# Fitting a nanobody to a strand and a helix on an acetyltransferase

An exposed β-strand offers backbone hydrogen bonds that demand precise geometry, while a helix face offers side chains that must be matched in shape and polarity. This site on a ribosomal-protein-alanine N-acetyltransferase from Bacillales posed both problems at once, with arginines around its rim.

Target sequence: MRTTDLDRIQEIERASFTVPWSRNAFYGELADNHFARYIVAQRGDLVVGYAGMWLILDEAHITNIAVHPEARRQHVGETLLRYAMAYARSQGAMRMTLEVRVSNAPAQHLYRKLGFTAKGVRRGYYTDNHEDAIIMWAELGQFDGRIDPDEEAGAAAQGDAVPGAGGEKSAEDRRGGRRPGDAGEV

Starting nanobody (VHH): EVQLVESGGGLVQPGGSLRLSCAASGRAYNIFDMAWYRQAPGKGRELVAGINLLGDAIYADSVKGRFTISRDNAKNTLYLQMNSLRPEDTAVYYCAASPTINIDFTPLSFENLDYWGQGTLVTVSS

Predicted starting complex, target first:
């Protein structure tokens, strides 16, 4: 992700979340957070999705995954996550974690397909509707990174690729805020 | 800034083999798509092979079955194993890379690469 992508990234944010991150918040993440890694997906010259993470020691923490509505149902979300996992492994991460809404069954199904397992719950984590978060972990040492066409076709048939909010940290957690449940923008 | 440096070029007889390497240095942590291009004297630059971060690869028809692209993601290093070399393989070979995922699912495409090496010369001559 480059600073020249930020106008398009903000468009994806506005289309994907009820309370999108500002352009300045993304700029601050790229300029000032040395742990942050942001991956973009393109079709030709057009950015169609992104995934963010924090690389902390041997762990990768997904911040969020977002796909432009016009590029959904084309495996962009699954591809972004597979690339994020392969990238994190290439950087020395041994495991990856994310938070996901308990109501987001399609995203949870995708994450289990990719080797994530539920390890806990954060109650009232999302302040927009007081929804609980499932905390999921995956071991990266066993991740091969390849897309399985048969499983991919099945996932696409069951629902759209993770609709913009699969790995979703709260806005407060993305900024290092005091209470994980205080700013649950999506 | 990312810098790409090719090595392993040289003179080889027809039917011989060479292995090209490309090392990425500098701020190389955002390298996703990588490719080999070549340019023969008096011709345009053409794709030889491309590989994404997941290891999915494509080849030009002229090299398919003779060349193998591979990468070491931990070192951000790209390789091209060239077997059964022909005089028409004579070219300058360029390493190229992009910090963005190309979501063109069918076919894979390695266009619009941002970073380019200076090239390494391969000469196939009897």

Residues are numbered sequentially along each chain, not by an antibody scheme. Nothing was measured in a lab: all structures were predicted, and each effect was judged from a model's score for the interface.

At the start, the binder's CDR3 loop paired with the target strand at Val40 and Gln42, while CDR1 and CDR2 met the helix bearing Tyr83 and Tyr87. Each step mutated the template, the best design so far, and was compared with it.

## Step 1: Ile101Ala and Ile103Thr

Predicted affinity decreased with Ile101Ala and Ile103Thr in CDR3. Ile101 had touched target Ile39 and Tyr83 and made backbone hydrogen bonds with Val40 and Gln42; alanine kept only Tyr83. Thr103 preserved the isoleucine's contacts and added a hydrogen bond to the Gln42 backbone, so weaker strand pairing at 101 seemed the likelier cost.

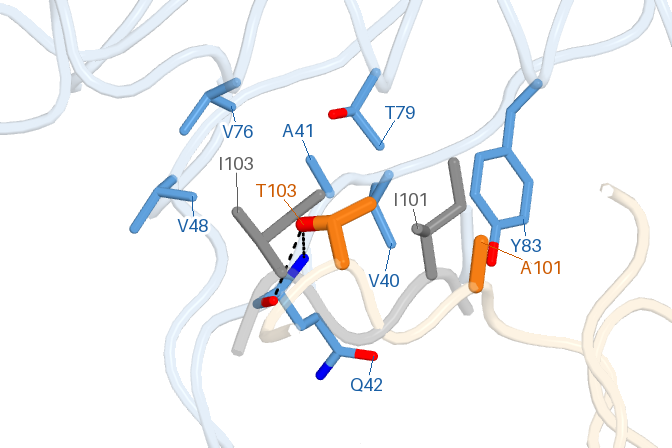
Ile101Ala and Ile103Thr, with old side chains gray, new ones orange, and target residues including Val40, Gln42 and Tyr83 blue. In every panel, a dashed line is a polar contact in that particular model; some don't hold up in repeat predictions, and the text doesn't count them.

## Step 2: Leu54Asn and Asp56Gln

Leu54Asn and Asp56Gln in CDR2 made the nanobody far less likely to bind, by the model. Leu54 had rested against target Arg82, Tyr83, Gly145 and Ile147, and Asp56 had formed a salt bridge with Arg146. The variant could not be placed reliably, perhaps because it gave up nonpolar packing and a charge pair together.

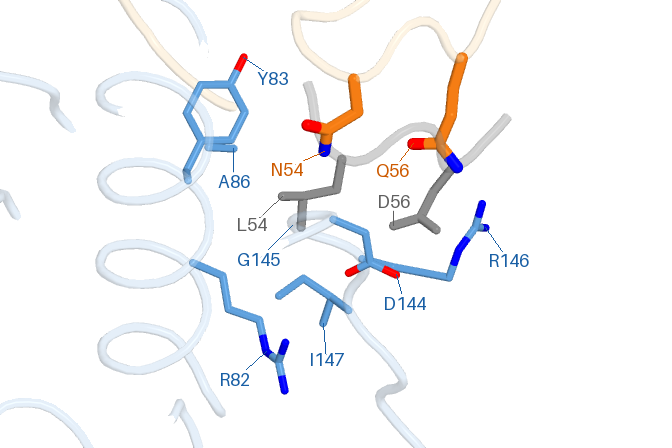
Leu54Asn and Asp56Gln near target Arg82, Tyr83 and Arg146.

## Step 3: Ile103Gln

Ile103Gln in CDR3 was inferior by the score. Glutamine retained the backbone bond to target Gln42 and the packing on Ala41 and Thr79, and also lay against Gln42 and Val76. The contacts alone did not explain the decline, though partly burying an amide can cost more in lost hydration than packing repays.

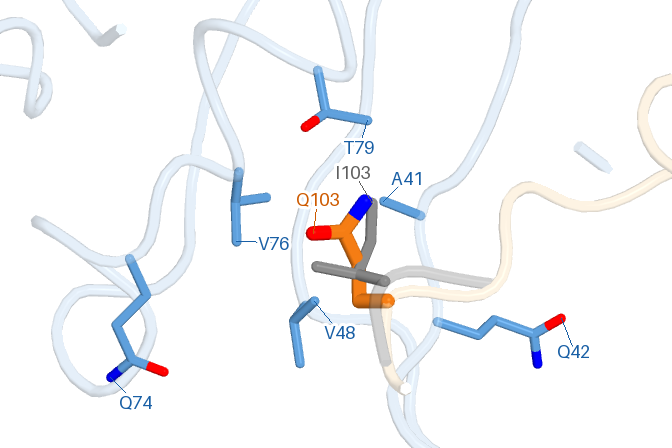
Ile103Gln among target Ala41, Gln42, Val76 and Thr79.

## Step 4: Tyr29Leu and Leu54Asp

Together, Tyr29Leu in CDR1 and Leu54Asp in CDR2 were predicted to be severely damaging. Tyr29 had leaned on target Arg37, with a backbone hydrogen bond to Tyr87. No dependable pose emerged. Losing the ring may have mattered, as may putting a carboxylate where leucine had covered the helix.

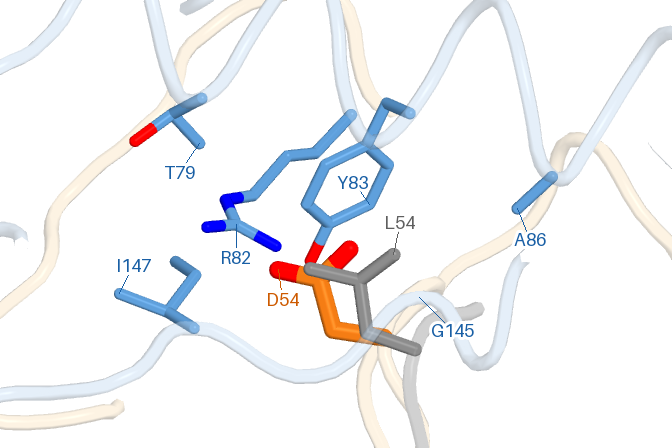
Leu54Asp, laid onto the earlier design's pose, near target Arg82, Tyr83 and Ile147.

## Step 5: Leu53Trp

With Leu53Trp alone, predicted affinity decreased sharply. This CDR2 leucine had nestled among Tyr83, Ala86 and Tyr87 of the target helix, and the variant had no convincing pose. Because tryptophan is also hydrophobic, its size and rigid shape were the probable obstacles.

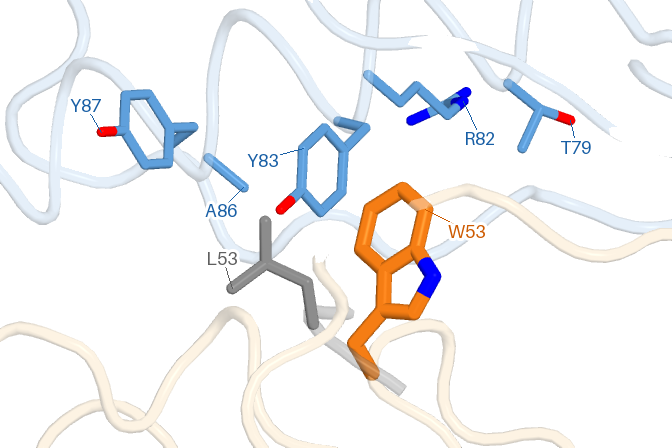
Leu53Trp beside target Tyr83, Ala86 and Tyr87.

## Step 6: Thr100Ser and Ile101Ala

The CDR3 mutations Thr100Ser and Ile101Ala left the design less likely to bind, by the model. Thr100 had packed against target Val40 and Gln42 and hydrogen-bonded to the latter, whereas serine only grazed them. Ala101 again lost Ile39 and the backbone bonds, and binder Leu54 lost Arg82. Trimming adjacent side chains may have loosened the loop.

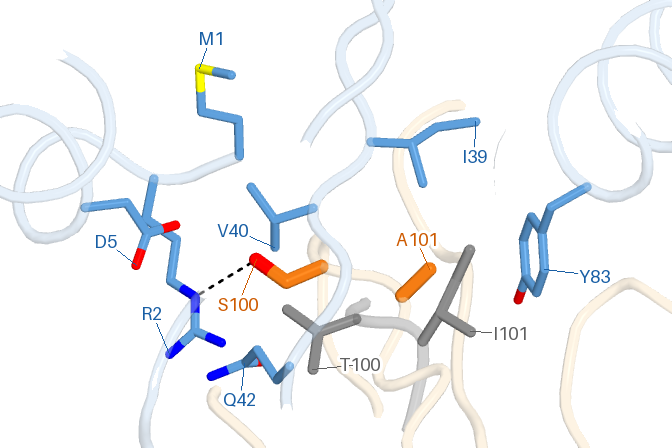
Thr100Ser and Ile101Ala near target Ile39, Val40, Gln42 and Tyr83.

## Step 7: Ile101Pro

Ile101Pro was predicted to be damaging. Proline merely brushed target Ile39 and Val40, without the isoleucine's backbone bonds, and binder Thr100 stopped packing against Gln42. Proline has no amide hydrogen to donate and restricts the backbone, which probably made it a poor partner for the strand.

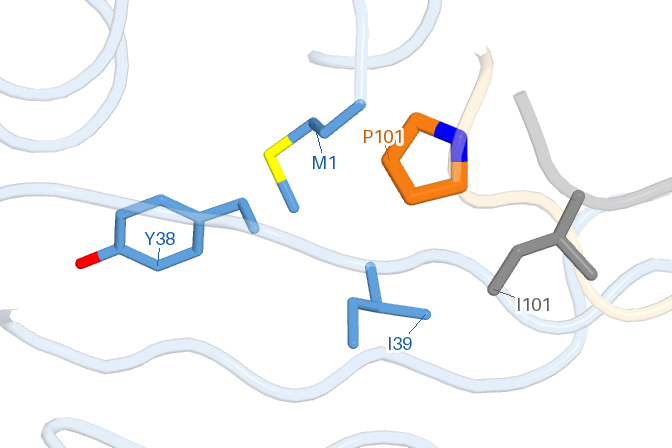
Ile101Pro, with the old binder laid onto the new pose, near target Met1, Tyr38 and Ile39.

## Step 8: Leu54Val and Phe105Pro

Leu54Val in CDR2 with Phe105Pro in CDR3 was far inferior by the score. Phe105 had covered target Gln74 and Val76, while Leu54 met the helix at Arg82 and Tyr83. With the new pose uncertain, valine's shorter reach, the missing ring and proline's stiffness all remained possible causes.

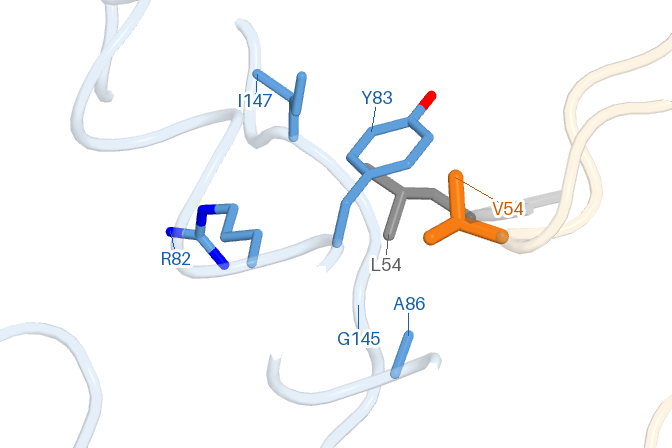
Leu54Val near target Arg82, Tyr83, Gly145 and Ile147.

## Step 9: Ile101Tyr

Ile101Tyr brought a large decrease in predicted affinity. Isoleucine had sat between target Ile39 on the strand and Tyr83 on the helix. The model found no trustworthy arrangement with tyrosine, suggesting that this space could not take an aromatic ring while the backbones stayed paired.

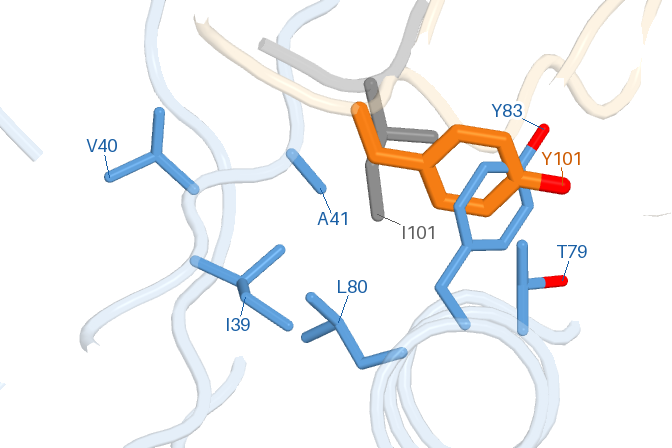
Ile101Tyr, laid onto the earlier design's pose, among target Ile39, Ala41, Leu80 and Tyr83.

## Step 10: Asp33Tyr and Ile103Ser

By the model, a nanobody carrying Asp33Tyr in CDR1 and Ile103Ser in CDR3 was less likely to bind. Asp33 had lightly touched target Tyr83, and tyrosine found no lasting partner. Ser103 hydrogen-bonded to the Gln42 backbone and reached Val76 but gave up Ala41 and Thr79. As in steps 1 and 3, a polar residue at 103 accompanied a decline, hinting at a preference for hydrocarbon there.

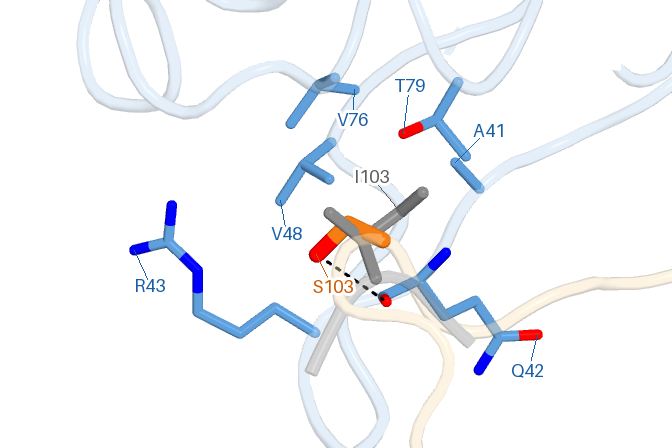
Ile103Ser near target Ala41, Gln42, Val76 and Thr79.

## Step 11: Asn112Asp

Asn112Asp in CDR3 was predicted to be advantageous and entered the template. Asparagine had only skimmed target Asp45, and the new aspartate put a like charge near it, which could hardly explain the gain. Elsewhere, however, binder Asp104 formed a salt bridge with target Arg43, and Ile101 gained packing against Ala41. The benefit may therefore have been indirect, through a shift of the loop.

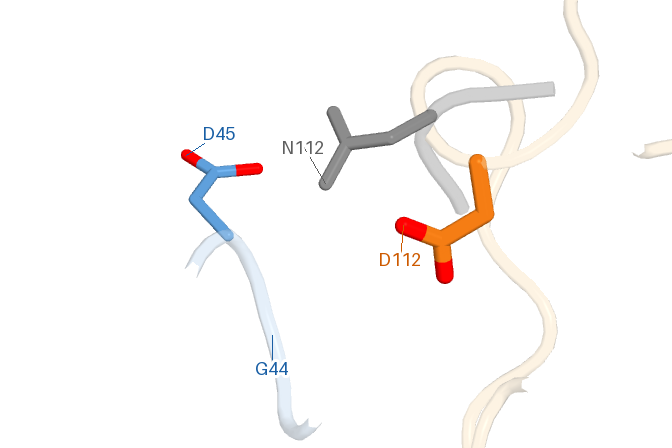
Asn112Asp beside target Gly44 and Asp45.

## Step 12: Asn102Tyr and Asp104Ile

Predicted affinity decreased steeply when Asn102Tyr and Asp104Ile were introduced into CDR3. Asn102 had made only glancing contact with target Gln42 and Tyr83, but Asp104 had held the Arg43 salt bridge, which isoleucine cannot form. The variant lacked a reliable pose, and the lost charge could not be separated from the added bulk.

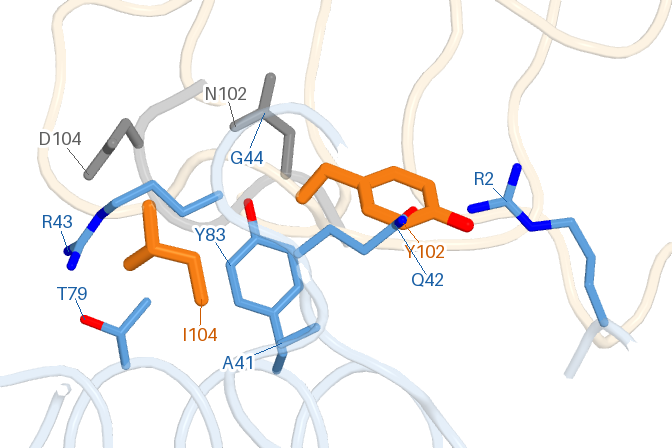
Asn102Tyr and Asp104Ile, laid onto the earlier design's pose, near target Gln42, Arg43 and Tyr83.

## Step 13: Asn52Arg and Asp104Ile

Combining Asn52Arg in CDR2 with Asp104Ile was predicted to be highly damaging. Asn52 had touched and hydrogen-bonded to target Tyr83, a role that a long cation might fill poorly. The complex could not be modelled with confidence. Loss of the Arg43 bridge was again a suspect, though again not tested alone.

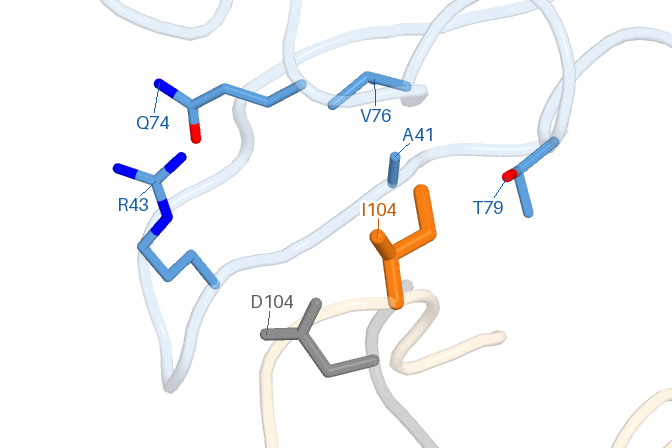
Asp104Ile near target Arg43, Gln74 and Val76.

## Step 14: Leu54Arg and Asp104Tyr

The variant with Leu54Arg and Asp104Tyr was markedly inferior by the score. It put a positive charge where leucine had lain against target Arg82 and Tyr83, and removed the acid paired with Arg43. No credible pose resulted. Both mutations made the binder more positive, which plausibly suited this arginine-rich surface badly.

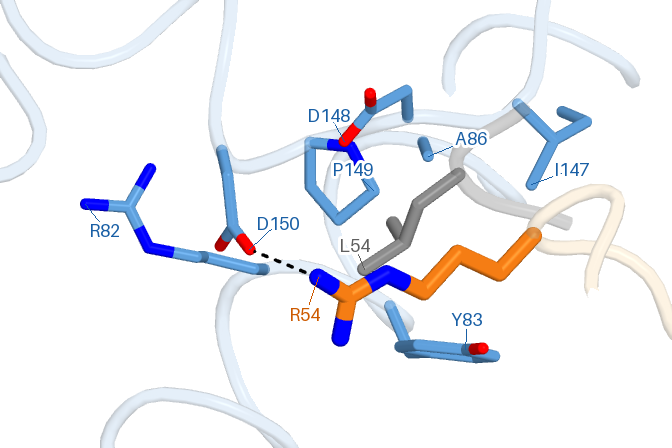
Leu54Arg near target Arg82, Tyr83, Ala86 and Ile147.

## Step 15: Phe32Ile and Ile101Ala

Predicted affinity increased with Phe32Ile in CDR1 and Ile101Ala in CDR3, and both joined Asp112 in the template. Ile32 kept the phenylalanine's contacts with target Ile39 and Tyr87 and added Tyr83. Binder Asp33 now touched and hydrogen-bonded to Tyr83, and Pro99 reached target Arg2.

Ala101 lost Ile39 and Ala41 but, unlike in steps 1 and 6, retained the backbone bonds to Val40 and Gln42. Alanine thus seemed acceptable when its surroundings preserved strand pairing. The smaller side chains may together have let CDR1 settle closer to the helix.

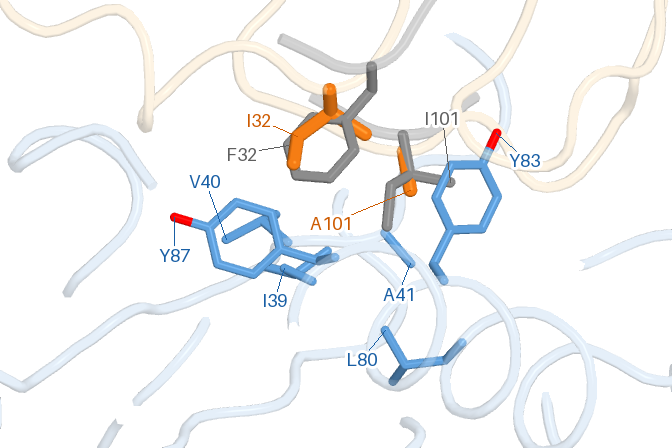
Phe32Ile and Ile101Ala among target Ile39, Val40, Tyr83 and Tyr87.

## Step 16: Ile32Phe and Pro107Arg

The reversion Ile32Phe, paired with Pro107Arg in CDR3, made binding much less likely, by the model. Phe32 touched target Ile39 and Tyr87 but not Tyr83, and binder Asp33 lost its hold on that tyrosine too. Neither residue at 107 had a stable target contact. This pointed toward isoleucine being the better fit at 32, although replacing proline could also have disturbed CDR3.

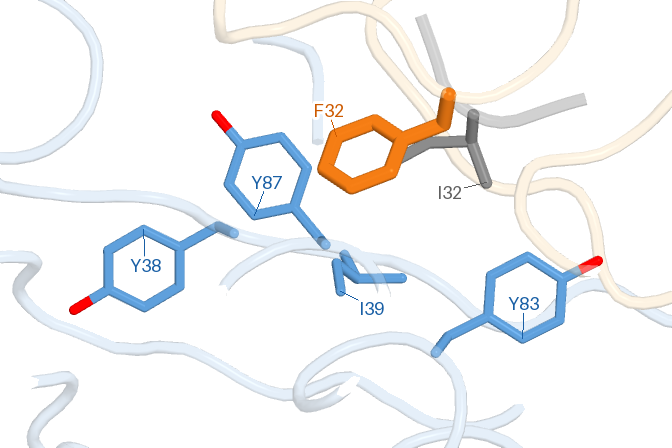
Ile32Phe beside target Ile39, Tyr83 and Tyr87.

## Step 17: Glu111Arg

Glu111Arg in CDR3 was predicted to be tolerated, scoring about the same, and the template stayed unchanged. Glutamate had lacked a steady partner, whereas arginine formed a salt bridge with target Asp45. Binder Leu54 gained contact with Ile147, while Ile32 lost Ile39. These shifts may have cancelled out, or the bridge may have added little, as is common for charge pairs exposed to water.

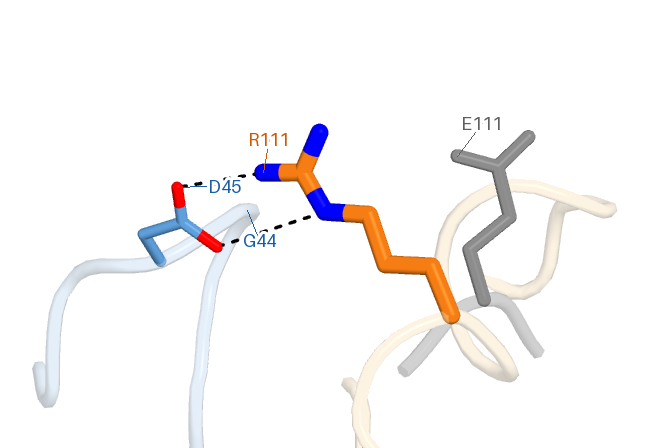
Glu111Arg beside target Gly44 and Asp45.

## Step 18: Asn102Leu and Glu111Arg

Asn102Leu with Glu111Arg was superior by the score, and both CDR3 mutations were kept. Leu102 lay against target Gln42, which asparagine had scarcely reached, while Arg111 this time had no persistent contact. Binder Thr100 and Ile103 gave up packing against Gln42, and Ile103 gained Arg43. Since Glu111Arg alone had been neutral, leucine probably supplied the gain, perhaps by covering the glutamine's methylene groups.

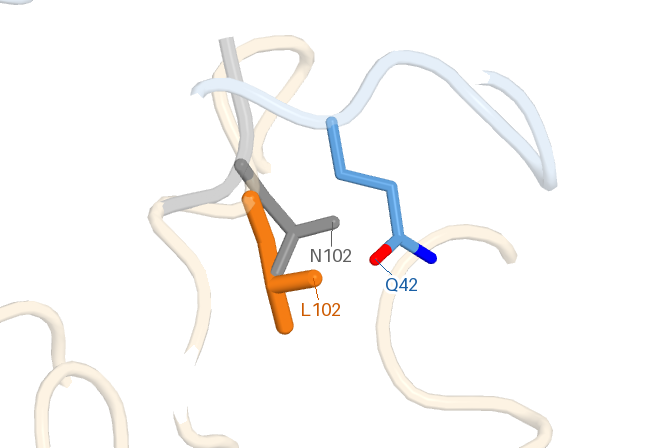
Asn102Leu beside target Gln42.

## The best design

The design from step 18 was the best overall, far superior to the start by the score and with a confidently predicted interface. It carried Phe32Ile, Ile101Ala, Asn102Leu, Glu111Arg and Asn112Asp.

Final sequence: EVQLVESGGGLVQPGGSLRLSCAASGRAYNIIDMAWYRQAPGKGRELVAGINLLGDAIYADSVKGRFTISRDNAKNTLYLQMNSLRPEDTAVYYCAASPTALIDFTPLSFRDLDYWGQGTLVTVSS

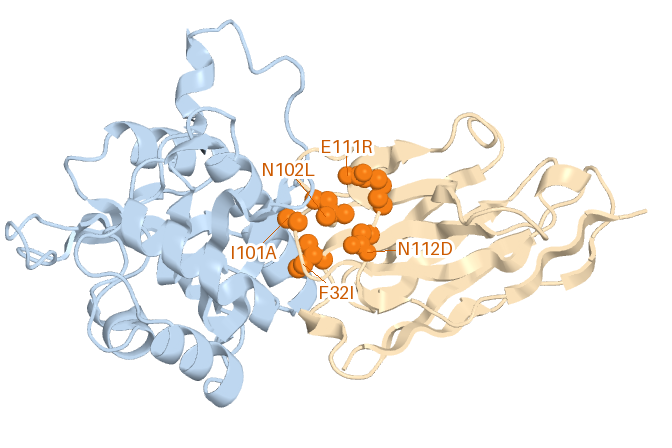
The whole final complex, with the target pale blue, the binder pale orange and side chains that differ from the start as orange spheres.

## What this target wants from a binder

Along the strand, the predictions favored a CDR3 backbone paired with target Val40 and Gln42 through binder positions 101 and 103. Alanine served at 101 in the company of Ile32 and Asp112, whereas proline and tyrosine were disfavored. Isoleucine was preferred at 103 and leucine at 102, with Thr100 supplying a hydrogen bond to Gln42.

On the helix, they favored medium-sized aliphatic side chains at binder positions 32, 53 and 54, gathered around target Tyr83 and Tyr87. Binder Asp33 and the backbone at Tyr29 added hydrogen bonds to those tyrosines. At the rim, binder Asp56, Asp104 and Asp114 paired with target Arg146, Arg43 and Arg2, respectively. Aspartate at 112 appeared to help indirectly, and position 111 accepted either charge.

The predictions argued against bulky rings at 53 or 101 and polar side chains at 103. They also discouraged replacing Leu54 or removing the acids at 56 and 104, although that evidence came only from paired mutations.